Biochemist: A phenylalanine on a beta strand stands out at this site on a LytTR family transcriptional regulator from Bacteroidota. The binder is a nanobody, numbered sequentially rather than by an antibody scheme.

The target is: MKVFEDDILYIESLKDYVRIHTSKRIFVTKFQIGEIEKILTQEDFIRIHKSYIVNSNMITSYNAQEIEIDDISLPLGRSYKIIVERKLKG

The starting nanobody is: QVQLQESGGGLVQAGGSLRLSCAASGNTIGIDTMGWYRQAPGKERELVASITYNGRPNYADSVKGRFTISRDNAKNTVYLQMNSLKPEDTAVYYCAAEVVKIPDIFNGRATVNDYWGQGTQVTVSS

Structure prediction before any mutation:
Amino acid sequence: MKVFEDDILYIESLKDYVRIHTSKRIFVTKFQIGEIEKILTQEDFIRIHKSYIVNSNMITSYNAQEIEIDDISLPLGRSYKIIVERKLKG
Amino acid sequence: QVQLQESGGGLVQAGGSLRLSCAASGNTIGIDTMGWYRQAPGKERELVASITYNGRPNYADSVKGRFTISRDNAKNTVYLQMNSLKPEDTAVYYCAAEVVKIPDIFNGRATVNDYWGQGTQVTVSS
């Protein structure tokens, strides 16, 4: 089985591992989140925090401090707020 | 490695209820699907119920409507509520967990590793 970018909800950094959350299942891989950020081809992926990348097509709501995907709330990092706000409004 | 510890088995009369628990420990970061299998003497091990990380359950036809699977991801624990028990539910119940690792997101195939508990006996008397 393979990971498809269209199925990814968000990506989570957990020390030396990255957990990839998809609509069906999770996958783990031994990569740094910054390496994954460079490999992702779709512009819809947004780095929102040092530990999180989200698929903007999957966002259900957001505020100044959090990005929500369905029932899951992810933190919006302080240094990411302006860039993320511009991407979500454009 | 993942270690699974079952609890909650025992002897119960037909029509009764039991609740099984299974706690995962060790390297639990990649556990996606957890579930329960059972094996009666002289029979093959069969799936009873499974549940994904996202909470999607799956049930064997023989237990639908009587058994409910649930999980607590914060505790890495899966539960099986067994109601309206029948003598044919008598078996050793095994907890199972699937870990899905992918060596390279876009160029590698995922590997699935299965982990099993030691089993807990459920005996339903008539």

Structural biologist: The structures, and every verdict on whether binding rises, falls or holds, are computed rather than measured. That phenylalanine is target F27. The binder's CDR3 pairs with the backbone of its strand and reaches a hydrophobic patch around target I36 and I39, while CDR1 and CDR2 lie near target R19 and I26.

Biochemist: The first step combines D32E in CDR1 with F106L in CDR3. What happens?

Structural biologist: It is predicted to bind more weakly. Glutamate keeps aspartate's contacts with target R25 and I26, but leucine reaches only target I39, where phenylalanine also covered E5 and L40. That smaller footprint may explain the loss.

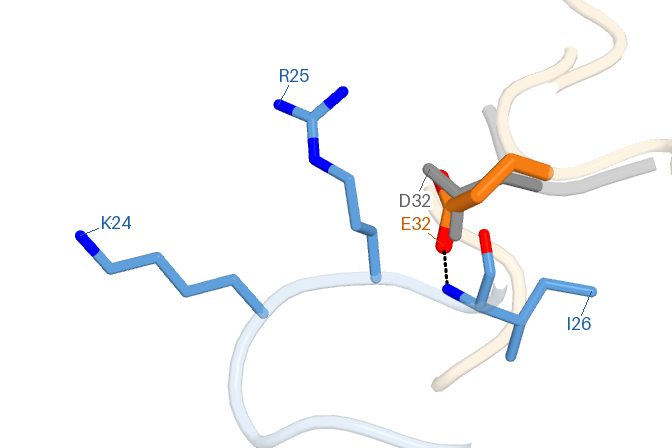
D32E beside target K24, R25 and I26, with the old side chain gray, the new one orange and target residues blue. The close-ups each come from a single predicted structure, whose polar contacts are dashed; some don't hold up in repeat predictions, and the text doesn't count them.

Biochemist: What about D104Y and I105F, both in CDR3?

Structural biologist: Predicted binding is essentially unchanged, so the start remains the running best. Tyrosine rests against target F31, which aspartate only grazed. Phenylalanine keeps target I20 and I36 but exchanges V3 and T29 for I39 and L40, apparently an even trade overall.

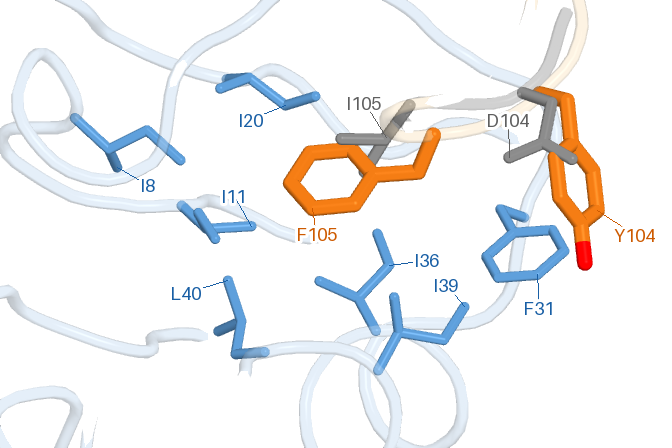
I105F and D104Y with target I8, I11, I20, F31, I36, I39 and L40.

Biochemist: And G30I in CDR1 with D104E?

Structural biologist: That is a large predicted loss. The glycine merely skimmed target I26 and V28, as the aspartate did F31. The variant cannot be placed reliably, so the contacts offer no explanation.

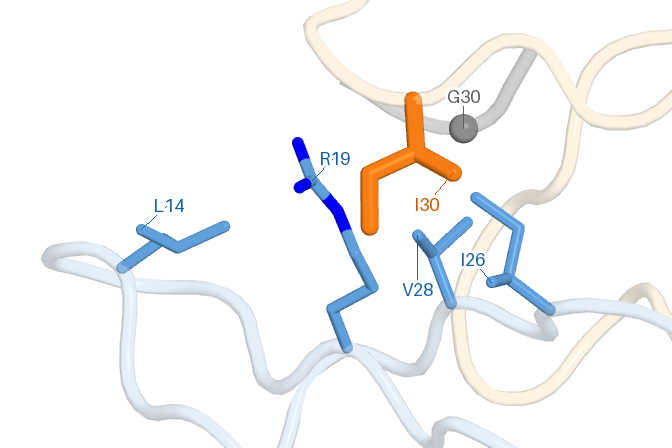
G30I, overlaid on the earlier pose, near target L14, R19, I26 and V28.

Biochemist: How does D32G fare with A110K in CDR3?

Structural biologist: It underperforms badly in silico, with no dependable pose. Binder D32 hydrogen-bonded to the backbone of target I26, while binder A110 paired with the backbone of target M1 and nestled against F27. Glycine removes the aspartate side chain, and lysine may be too long for alanine's place.

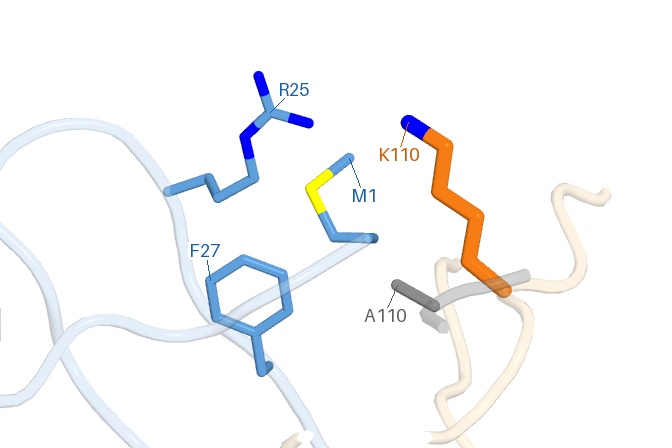
A110K with target M1, R25 and F27.

Biochemist: What comes of N54Q in CDR2 plus G108Y in CDR3?

Structural biologist: The pair is expected to hurt. Asparagine hydrogen-bonded to the backbone of target T22, and glycine brushed target K2. A longer amide or a bulky ring could disturb that fit, but the new arrangement is uncertain.

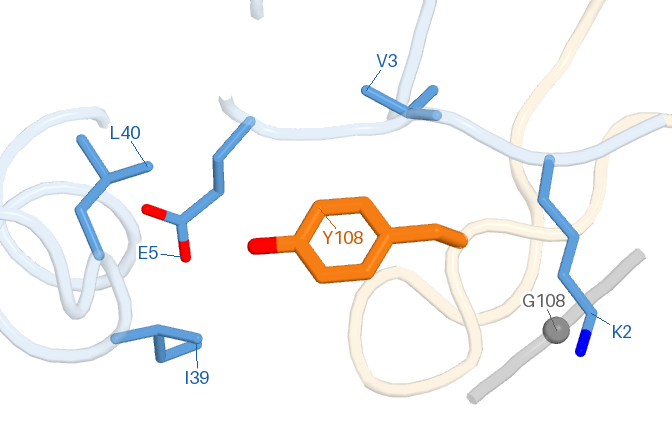
G108Y, overlaid on the earlier pose, near target K2, V3, E5, I39 and L40.

Biochemist: And the CDR3 mutations K101G and A110T?

Structural biologist: They give a poorer predicted binder, whose position is unresolved. Glycine gives up the side chain that lay on target V28, and branched threonine may crowd target M1 and F27. Either could be responsible.

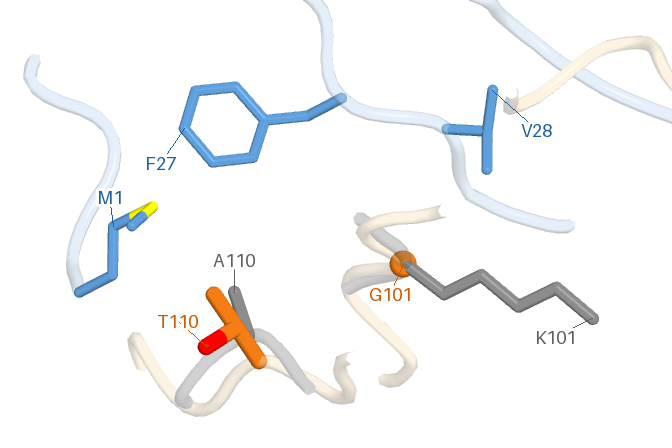
A110T and K101G with target M1, F27 and V28.

Biochemist: What does D32L do alongside N54R?

Structural biologist: The variant is predicted to bind far more weakly. Both original side chains hydrogen-bonded to the target backbone, at I26 and T22 respectively. Leucine's side chain cannot do that, and arginine may overshoot, though there is no trustworthy pose to check.

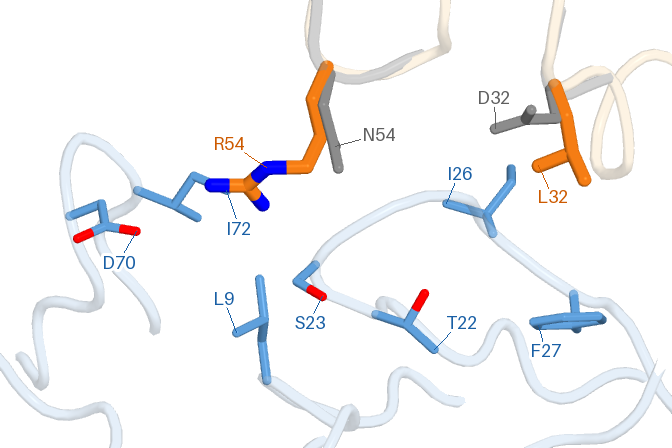
N54R and D32L, overlaid on the earlier pose, near target T22, S23, I26 and F27.

Biochemist: How about G30L with K101F?

Structural biologist: It is predicted to bind more tightly and replaces the start as the running best. Leucine settles on target Y17 and V28, where glycine offered little. Phenylalanine extends lysine's contact with target V28 to T29 and K30, and binder D32 gains a salt bridge to target R25. Broader packing plausibly helps, but neither mutation is isolated.

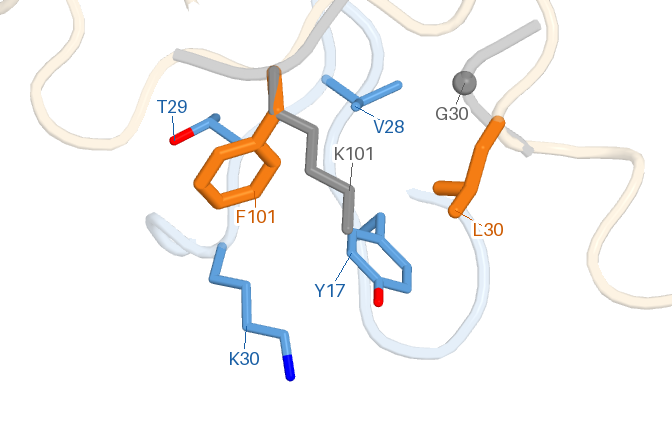
K101F and G30L with target Y17, V28, T29 and K30.

Biochemist: What follows from I29L in CDR1 and F106Y?

Structural biologist: A predicted gain, and both are carried forward. Position 29 keeps its backbone hydrogen bond to target R19 and regains a contact with L14. Tyrosine holds on to target I39 and meets F31, leaving V3, E5, I8 and L40. Binder G108 now pairs with the backbone of target V3, so the benefit may come from the loop reseating.

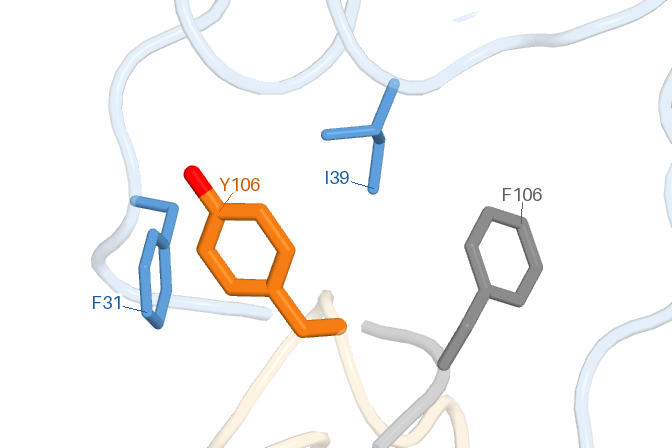
F106Y beside target F31 and I39, with the old binder overlaid on the new pose.

Biochemist: This step has L30G together with V100A, F101L and G108M in CDR3. How does it compare?

Structural biologist: It outperforms the running best in silico and takes its place. Methionine keeps the backbone pairing with target V3 and adds nonpolar contact with V3 and I39. Alanine preserves valine's contact with target F27 and backbone bond to V28, and binder Y53 recovers a hydrogen bond to target R19. The additions perhaps outweigh the losses: glycine surrenders most of position 30's packing, and binder L101 touches only target V28.

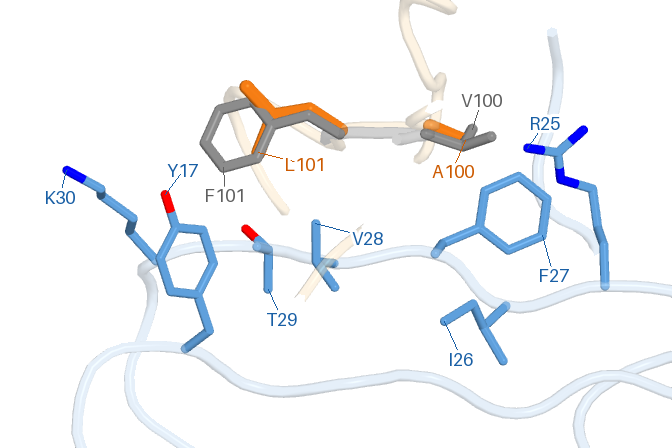
V100A and F101L with target Y17, F27, V28, T29 and K30.

Biochemist: What about N27M and L29Q, both in CDR1?

Structural biologist: They are expected to help, and both are kept. Methionine loses asparagine's hydrogen bond to target Y17 but lies against both D16 and Y17. Glutamine retains the backbone bond to target R19, touches L14 and adds a hydrogen bond to the D16 backbone. A polar tip on a carbon stem seems to suit this target loop, though the credit cannot be divided.

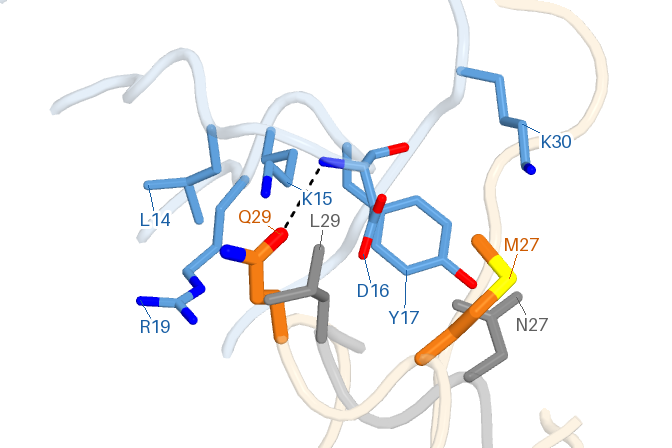
L29Q and N27M with target L14, K15, D16, Y17, R19 and K30.

Biochemist: And G30S and I105M, with Y53P and N54T in CDR2?

Structural biologist: The predicted loss is large, and no convincing complex emerges. Proline cannot reproduce tyrosine's hydrogen bond to target R19, and binder I105 was seated among target T29, F31, E35, I36 and I39. Those mutations are the likelier culprits, since binder G30 and N54 made only glancing contact.

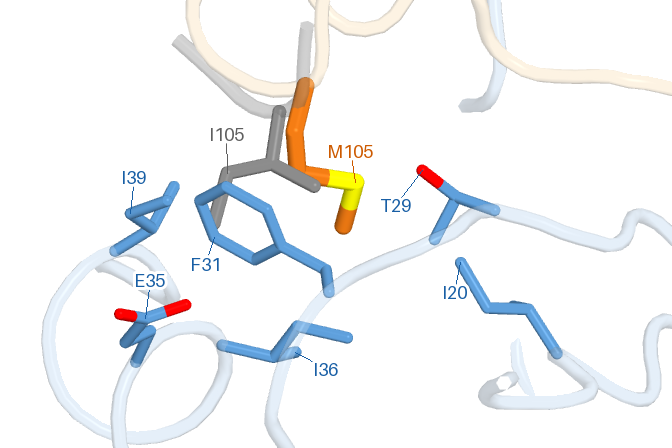
I105M with target I20, T29, F31, E35, I36 and I39.

Biochemist: How does D32K do with I102S in CDR3?

Structural biologist: It is a far poorer predicted binder, without a reliable placement. Lysine would bring positive charge beside target R25. Isoleucine lay against target V3 and F27 while its backbone bonded to V28 and T29, and small, polar serine probably cannot supply that packing.

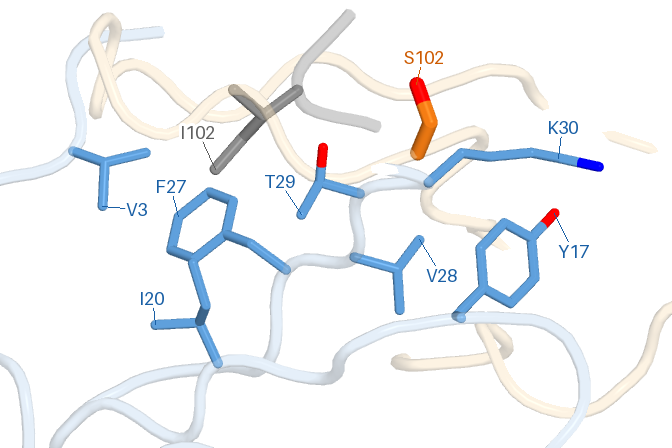
I102S, overlaid on the earlier pose, near target V3, F27, V28 and T29.

Biochemist: What is the result of Y53H plus L101I?

Structural biologist: It underperforms in silico. Histidine loses tyrosine's hydrogen bond to target R19 and scarcely reaches R19 or I26, while isoleucine slips away from target V28. New CDR1 contacts with target Y17 apparently fail to compensate.

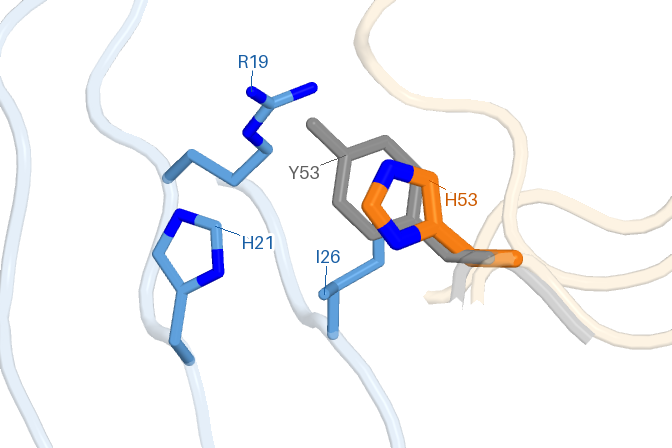
Y53H with target R19, H21 and I26.

Biochemist: And I31P in CDR1 with A110T?

Structural biologist: That is expected to hurt severely, and the pose is uncertain. Isoleucine hardly met target I26, but proline could distort the loop. Threonine may again be too bulky where alanine sat against target F27 and paired with M1.

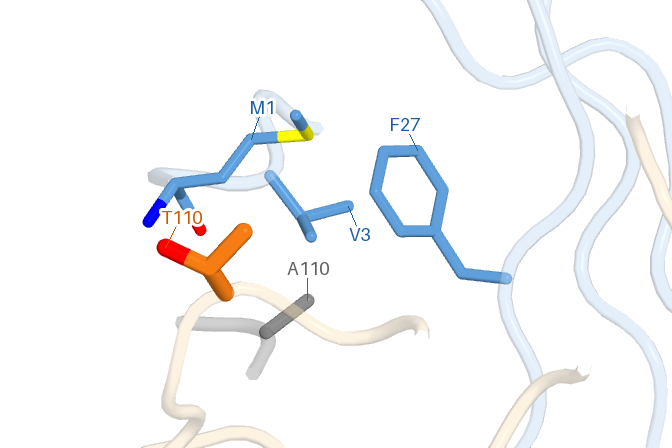
A110T, overlaid on the earlier pose, near target M1, V3 and F27.

Biochemist: What about G30D with A110K?

Structural biologist: It is predicted to bind much more weakly, with no settled pose. Aspartate would put charge where glycine skirted target Y17, I26 and V28, and lysine could crowd target F27. Both remain conjectures.

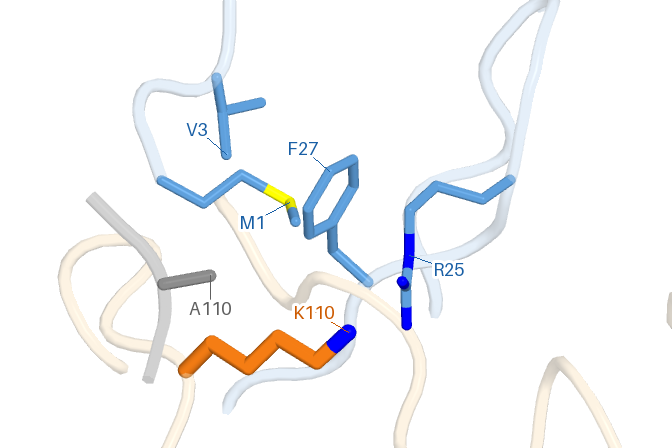
A110K, overlaid on the earlier pose, near target M1, V3, R25 and F27.

Biochemist: Which design is best overall?

Structural biologist: The one from the N27M and L29Q step, a far better predicted binder than the start, with a confidently modelled interface. Relative to the start it carries N27M, I29Q, V100A, K101L, F106Y and G108M, with position 30 back to glycine.

Its sequence is: QVQLQESGGGLVQAGGSLRLSCAASGMTQGIDTMGWYRQAPGKERELVASITYNGRPNYADSVKGRFTISRDNAKNTVYLQMNSLKPEDTAVYYCAAEVALIPDIYNMRATVNDYWGQGTQVTVSS

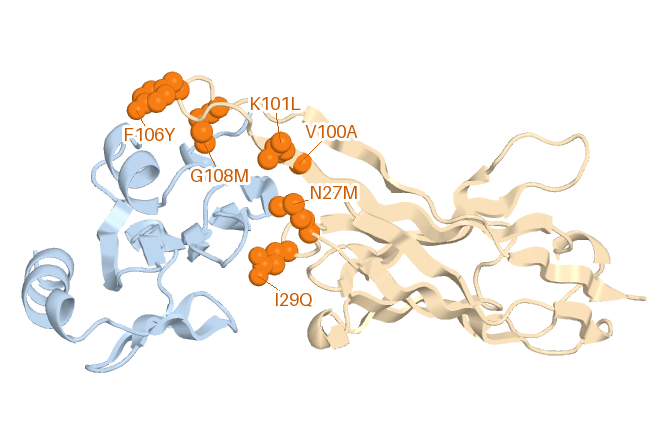
The final complex, with the target pale blue, the binder pale orange and side chains that differ from the start as orange spheres.

Biochemist: So what does this target want from a binder?

Structural biologist: The predictions favor a CDR3 that pairs backbone to backbone: binder positions 100 and 102 with target V28, 108 with target V3, and 110 with target M1. Nonpolar side chains surround those bonds, with binder A100, I102 and A110 on target F27, binder L101 on target V28, and binder M108 on target V3. Binder I105 and Y106 cover the patch around target I39.

Elsewhere they favor more polar partners: acidic binder D32 and E98 beside target R25, tyrosine at 53 for target R19, and glutamine at 29, accompanied by methionine at 27, for the loop around target D16.

They argue against enlarging binder A110, replacing D32 or Y53, or making I102 polar. Every step changes several residues, so those cautions are inferred from combinations.